# Designing a minibinder against a Bacillaceae hydrolase

The target is an alpha/beta fold hydrolase from Bacillaceae, or possibly one domain of it.

Target sequence: MIIVEKSFLNNIPFLHIVNKNVQQKKLPLVIFTHGFTSAKEHNLHYAYLLAEKGFRVILPEAMYHGEREQGLTEKDLYSHFWEIVIKTIHELNDFKEYYVNEGLVDQEQIGLAGTSMGGIVTLGALTKYKWVKAAVSLMGMPAYEKFSHWQLEQLQSL

Starting binder, 63 residues: MRRSERIKDKEDLVRNPEGFAEYMNYLFSLGERVVIYEDEDGEVYAFVEDDDDFTEEDAEELI

Predicted complex (target, then binder):
């Protein structure tokens, strides 16, 4: 059975997806960042498949998106694009610190993933943080197919 | 408190990410914790749970 839990960290809305039978164990972590104009729920299909493979998955809400929406037009939202990217990169560290400190994540087994804007966030975080051990950007091919190949590679490296 | 909703098989779920998201947002209007159960025929069910005591046996009784 897979749990999908809605929660907040430092006022950041997020989803937590994990296999119910192992939810109290140290697991490999994936933080999966959604795309521009999207929301955290739209990556649940990826999170579900990852959780079936034994990953703990976090789907954070990006600034001005989903539950953090402030009624901006798409034009105004775009004017904040790089602010959103930079803010999201910083917020990833908050999730990593929390779950590592709770004893729920092995800090040597932390990966990042993202679609579109979330891919830029992922690559930026990879250059910023030494704790990022794996990364995938879903930007130019059917996201499901790229994601399936990435899952196979992660199983071979674990 | 538990609420069961039949989702199609797992393959239909992962091929319809917008439908998955929409359905989960509906369930989140009922509670903050959702259990997804897959039966032996590959059919997928979702339940809103109040606490961490929900089992596969509980899911099988509700479907």
């Amino acid at each position: 059975m897979i749990i999908v839990e809605k929660s907040f960290l430092n006022n950041i809305p997020f989803l937590h997806i994990v296999n119910k039978n192992v939810q109290q164990k140290k697991l490999p972590l994936v933080i999966f960042t959604h795309g521009f104009t999207s929301a955290k729920e739209h990556n649940l299909h990826y999170a579900y498949l990852l959780a079936e493979k034994g990953f703990r998955v976090i789907l954070p809400e990006a600034m001005y998106h989903g539950e953090r929406e402030q009624g901006l037009t798409e034009k105004d939202l775009y004017s904040h694009f790089w602010e959103i990217v930079i803010k999201t990169i910083h917020e990833l560290n908050d999730f990593k610190e929390y779950y590592v400190n709770e004893g729920l994540v092995d800090q040597e087994q932390i990966g990042l993933a993202g679609t579109s804007m979330g891919g830029i966030v992922t690559l930026g975080a990879l250059t910023k943080y030494k704790w990022v051990k794996a990364a995938v950007s879903l930007m130019g091919m059917p996201a499901y197919e790229k994601f399936s190949h990435w899952q196979l590679e992660q199983l071979q490296s674990l | 408190m538990r609420r069961s909703e039949r989702i199609k098989d797992k393959e239909d779920l992962v091929r319809n990410p917008e439908g998955f998201a929409e359905y989960m947002n509906y369930l989140f209007s009922l509670g903050e914790r959702v259990v997804i159960y897959e039966d032996e025929d590959g059919e997928v069910y979702a339940f809103v749970e109040d606490d961490d005591d929900f089992t596969e046996e509980d899911a099988e009784e509700l479907i």

The site spans the target's N-terminal segment, Met1 to Lys6, and a helical face running from Glu41 to Glu52. The binder meets these with its second strand and first two helices. All structures and binding effects here are computed, not measured. Each mutant is compared with its parent, the best design so far, and every mutation is in the binder.

## 1. E32D

Does E32D strengthen or weaken the complex? It is predicted to strengthen it, and becomes the parent. The shorter acid keeps this loop position's backbone hydrogen bond to target Lys6, so the contacts leave the gain unexplained.

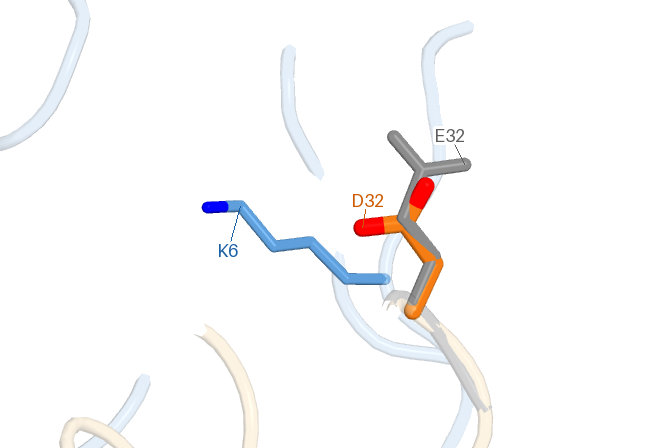
E32D beside Lys6, with the old side chain gray, the new one orange and the target's residues blue. In every panel, a dashed line is a polar contact in that particular model; the text follows the consensus of the predictions, so the two can differ.

## 2. Y37M

Does Y37M bring about stronger binding? No, predicted binding weakens. Both side chains at this second-strand position rest on target Met1, but a broad ring may suit it better than a flexible chain. Binder Asp52 also loses its salt bridge to target Lys20.

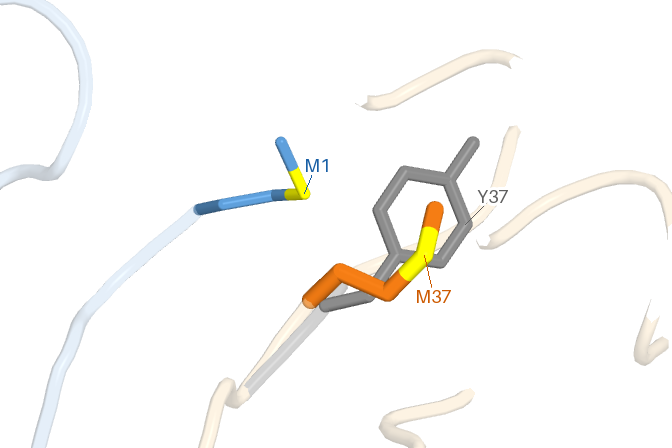
Y37M beside target Met1.

## 3. R33T

Is R33T a tighter or a looser binder? Neither; modelled affinity is about the same, and the parent stays. On the second strand, arginine lies against target Ile3 and pairs with Glu5, whereas threonine only grazes them. The binder's salt bridges to target Lys20 also go, suggesting these charge pairs are dispensable.

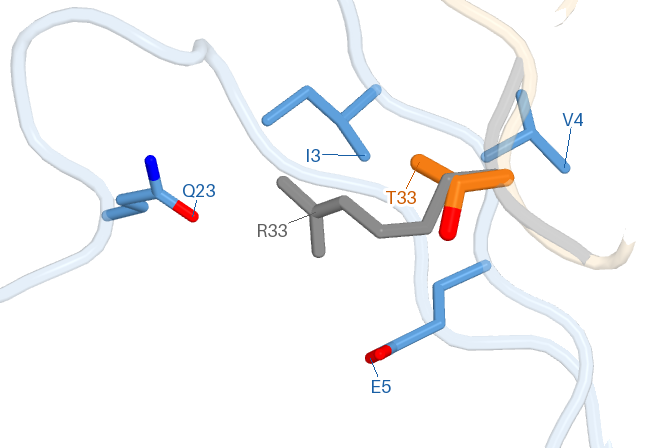
R33T with target Ile3, Val4, Glu5 and Gln23.

## 4. M24F

Is M24F expected to increase affinity? No, a decrease is expected. Both residues reach from the second helix to target Val4 and Leu44, but binder Val14 and Phe20 now lose touch with target Leu49 and Tyr48, respectively. The rigid ring may fit less well than pliable methionine.

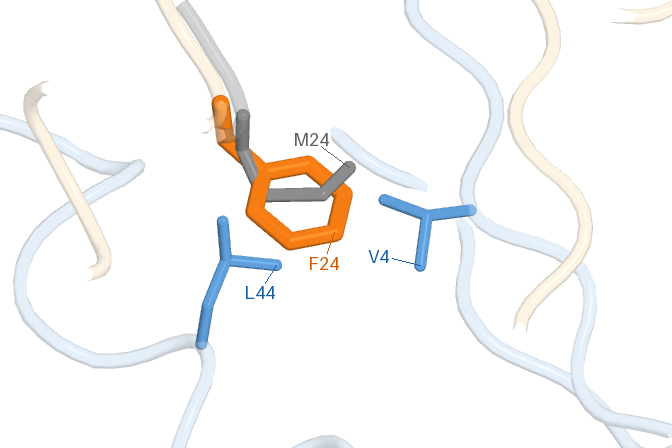
M24F with target Val4 and Leu44.

## 5. N25R/V44L

Would N25R/V44L hurt the binder's grip? No, it is predicted to improve it, and both mutations are kept. On the second helix, asparagine merely touches target Glu41, while the long, positive arginine forms a salt bridge with it and hydrogen-bonds to His42. On the third strand, leucine settles against target Tyr48, which valine hardly reaches. Either mutation could be responsible.

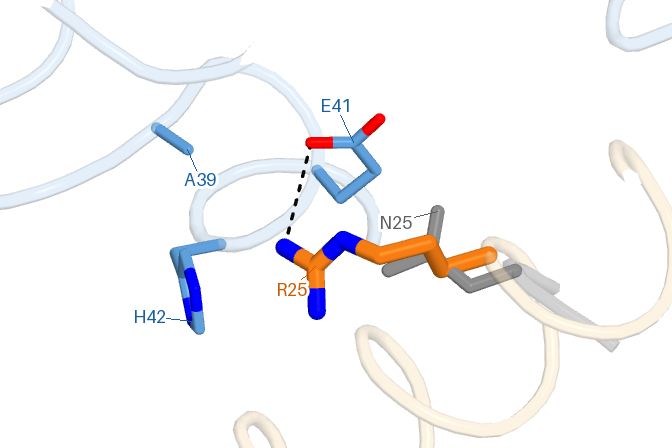
N25R with target Ala39, Glu41 and His42.

## 6. F20S/I36Q

Does F20S/I36Q strengthen or weaken the complex? It is predicted to weaken it greatly, leaving no reliable binding arrangement. In the parent, second-helix Phe20 covers target Leu44 and His45, while second-strand Ile36 touches Tyr48 and bonds to the backbone of Ile2. Polar replacements probably strip away needed hydrophobic surface, though their effects cannot be separated.

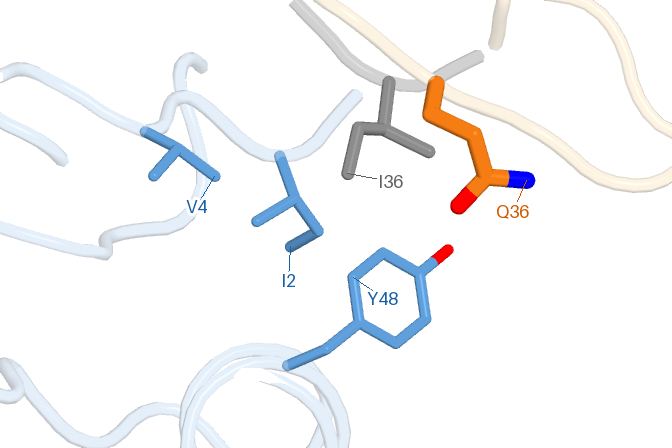
I36Q, laid onto the earlier design's pose, with target Ile2, Val4 and Tyr48.

## 7. V35E

Does V35E bring about stronger binding? No, computed binding weakens. Like valine, this second-strand glutamate touches target Met1, and it takes over the Lys20 salt bridge from binder Glu49. However, binder Phe54 and Glu56 lose contact with Met1, suggesting that the charge disturbs packing there.

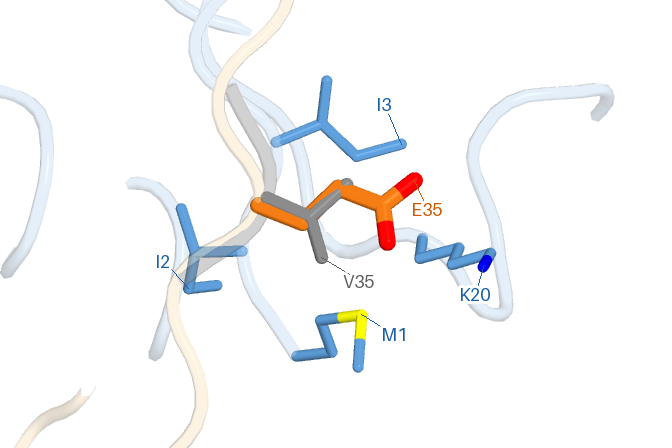
V35E with target Met1, Ile2, Ile3 and Lys20.

## 8. K10R/L13M/D39N

Is K10R/L13M/D39N tighter or looser? Neither; predicted affinity roughly matches that of the parent, which stays. On the first helix, arginine keeps lysine's salt bridge to target Glu52 but loses Tyr48, while methionine extends leucine's Tyr48 contact to His45 and Leu49. Position 39 has no lasting target contact either way. Gains and losses may cancel.

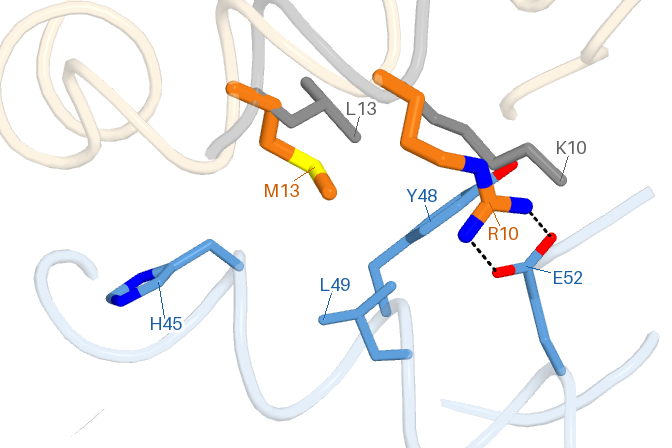
K10R and L13M with target His45, Tyr48, Leu49 and Glu52.

## 9. E18P/E56Q

Is E18P/E56Q expected to increase affinity? No, a decrease is expected. Proline on the second helix gives up glutamate's packing and hydrogen bond with target His42. On the third helix, glutamine only brushes target Met1, against which glutamate rests. Either loss could matter.

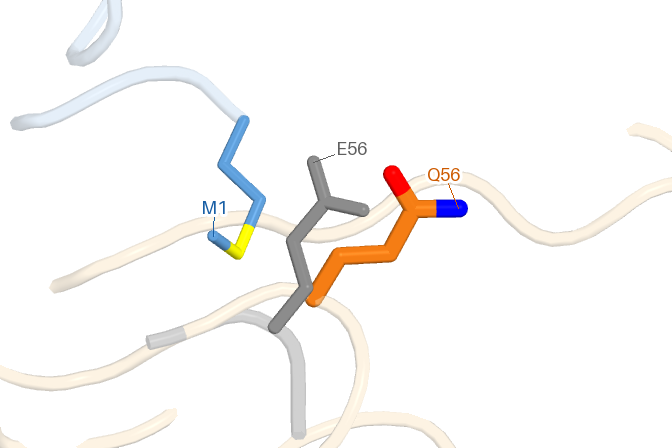
E56Q beside target Met1.

## 10. A21E/E38F

Would A21E/E38F hurt the grip? Yes, it is predicted to weaken binding. Second-helix Glu21 keeps alanine's contacts with target Glu41 and His42 and adds a hydrogen bond to His42, but binder Arg25 loses its own. Second-strand Phe38 removes a like charge near target Glu52 and touches Tyr48, which binder Lys10 leaves. The newcomers may simply displace better partners.

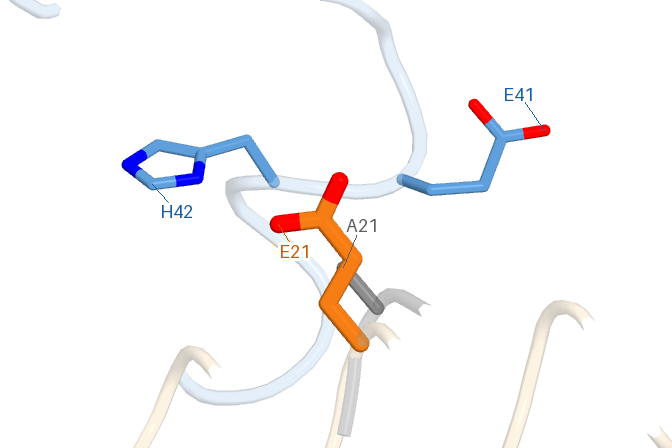
A21E with target Glu41 and His42.

## 11. L13A/I63F

Does L13A/I63F strengthen or weaken the complex? It weakens the modelled complex. Alanine on the first helix loses leucine's contact with target Tyr48 and scarcely reaches His45. Neither residue at terminal position 63 steadily touches the target, making the shortened side chain the likelier cause.

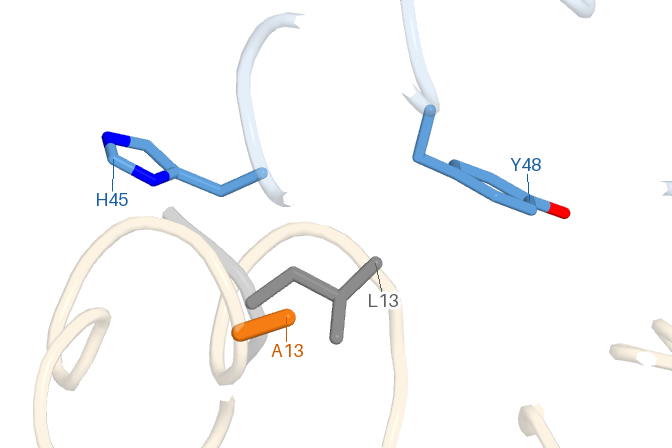
L13A with target His45 and Tyr48.

## 12. L13M/V35A/E49V

Does L13M/V35A/E49V bring about stronger binding? Yes, stronger binding is predicted, and this mutant becomes the parent. Met13 again spreads from target Tyr48 to His45 and Leu49. Ala35 keeps valine's contact with target Met1, and the loop mutation E49V abandons a salt bridge to Lys20. Methionine's wider reach may help, but it also appears in mutant 8 without a net gain, and is never tested alone.

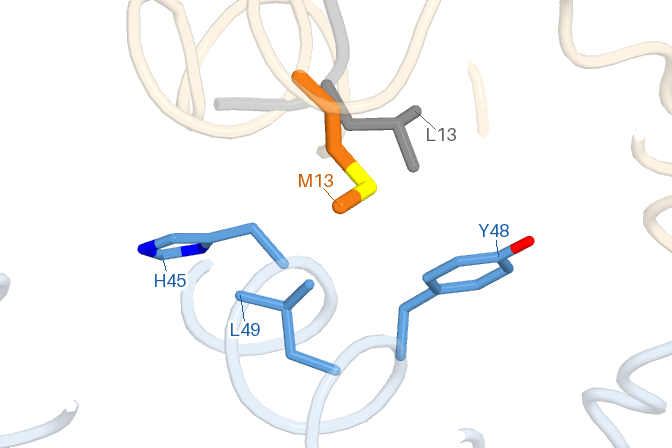
L13M with target His45, Tyr48 and Leu49.

## 13. M24R

Is M24R tighter or looser? Far looser by prediction, with no trustworthy placement on the target. Methionine nestles against target Val4 and Leu44, where arginine would probably bury a charge among nonpolar side chains.

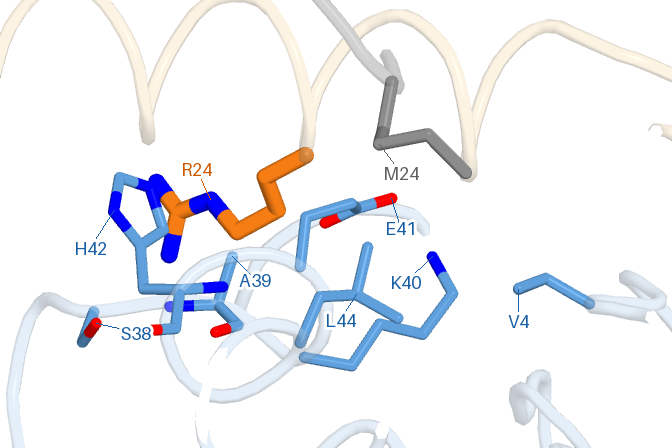
M24R, laid onto the earlier design's pose, with target residues including Val4, Glu41 and Leu44.

## 14. E22L

Is E22L expected to increase affinity? No, a large decrease is expected. Second-helix Glu22 has no persistent target contact, but the mutant docks differently, with leucine against target Lys53. No lost Glu22 contact explains this; an exposed hydrophobic group may encourage a competing arrangement.

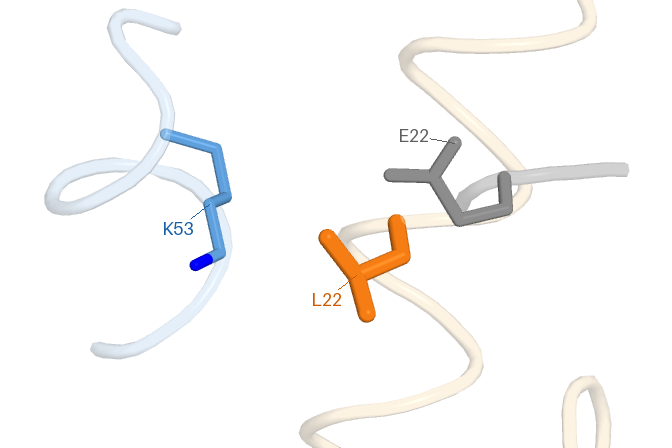
E22L beside target Lys53, with the old binder laid onto the new pose.

## 15. K10L/D53K/T55I

Would K10L/D53K/T55I hurt the grip? Yes, predicted binding falls sharply, and the binder sits differently. Leu10 loses lysine's contact with target Tyr48 and its salt bridge to Glu52. Loop positions 53 and 55 lose their faint contacts with target Lys20 and Met1. The missing salt bridge is a plausible cause, but is not isolated.

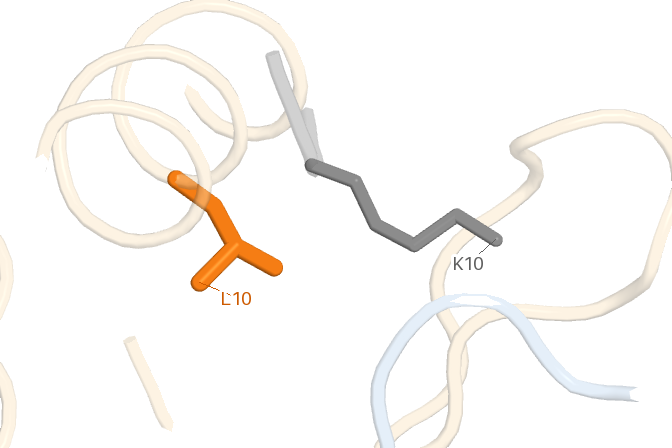
K10L, with the old binder laid onto the new pose and no target residue close enough to draw.

## 16. V14L/G42N

Does V14L/G42N strengthen or weaken the complex? It does neither in the prediction, so the parent stays. First-helix Leu14 keeps valine's contact with target Tyr144 and adds His45, while binder Glu18 loses its hydrogen bond to target His42. Binder position 42, on the third strand, has no steady target contact before or after.

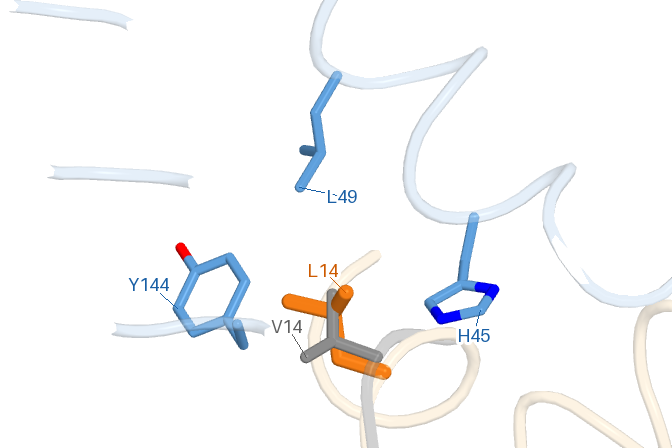
V14L with target His45, Leu49 and Tyr144.

## 17. E18L

Does E18L bring about stronger binding? No, predicted binding weakens greatly. Glutamate's contacts with target His42 vanish, and the binder shifts so that leucine meets Leu49. Since mutant 16 tolerates losing the hydrogen bond, the new hydrophobic surface may matter more than that bond.

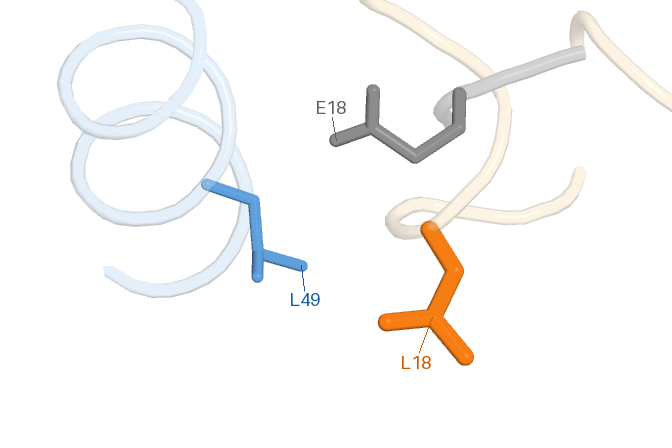
E18L beside target Leu49, with the old binder laid onto the new pose.

## What this target wants from a binder

The best design is mutant 12, carrying L13M/N25R/E32D/V35A/V44L/E49V. It is predicted to bind far better than the starting design, through a confidently modelled interface.

Final sequence: MRRSERIKDKEDMVRNPEGFAEYMRYLFSLGDRVAIYEDEDGELYAFVVDDDDFTEEDAEELI

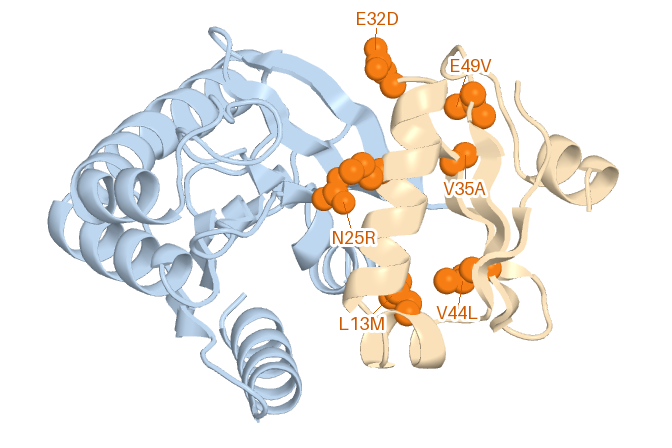
The whole final complex, with the target pale blue, the binder pale orange and the side chains that differ from the start as orange spheres.

The predictions favor a hydrophobic center beside a paired strand. Binder residues 32, 34 and 36 form backbone hydrogen bonds with target Lys6, Val4 and Ile2. Binder Met24 fits against target Val4 and Leu44, with Phe20 and Phe28 alongside. Binder Met13, Ile36 and Leu44 surround target Tyr48, while Tyr37 and a small, uncharged residue at 35 meet target Met1.

Around that center, the favored design has positive side chains at binder positions 10 and 25, facing target Glu52 and Glu41, plus Glu18 beside target His42 and aspartate at 32. Salt bridges to target Glu5 and Lys20 appear optional.

The predictions argue against a ring or positive charge at binder position 24, glutamate at 35, methionine at 37, and leucine at 18 or 22. Less certainly, because other mutations accompany them, they discourage polar residues at 20 and 36, alanine at 13, glutamate at 21 and loss of the charge at 10.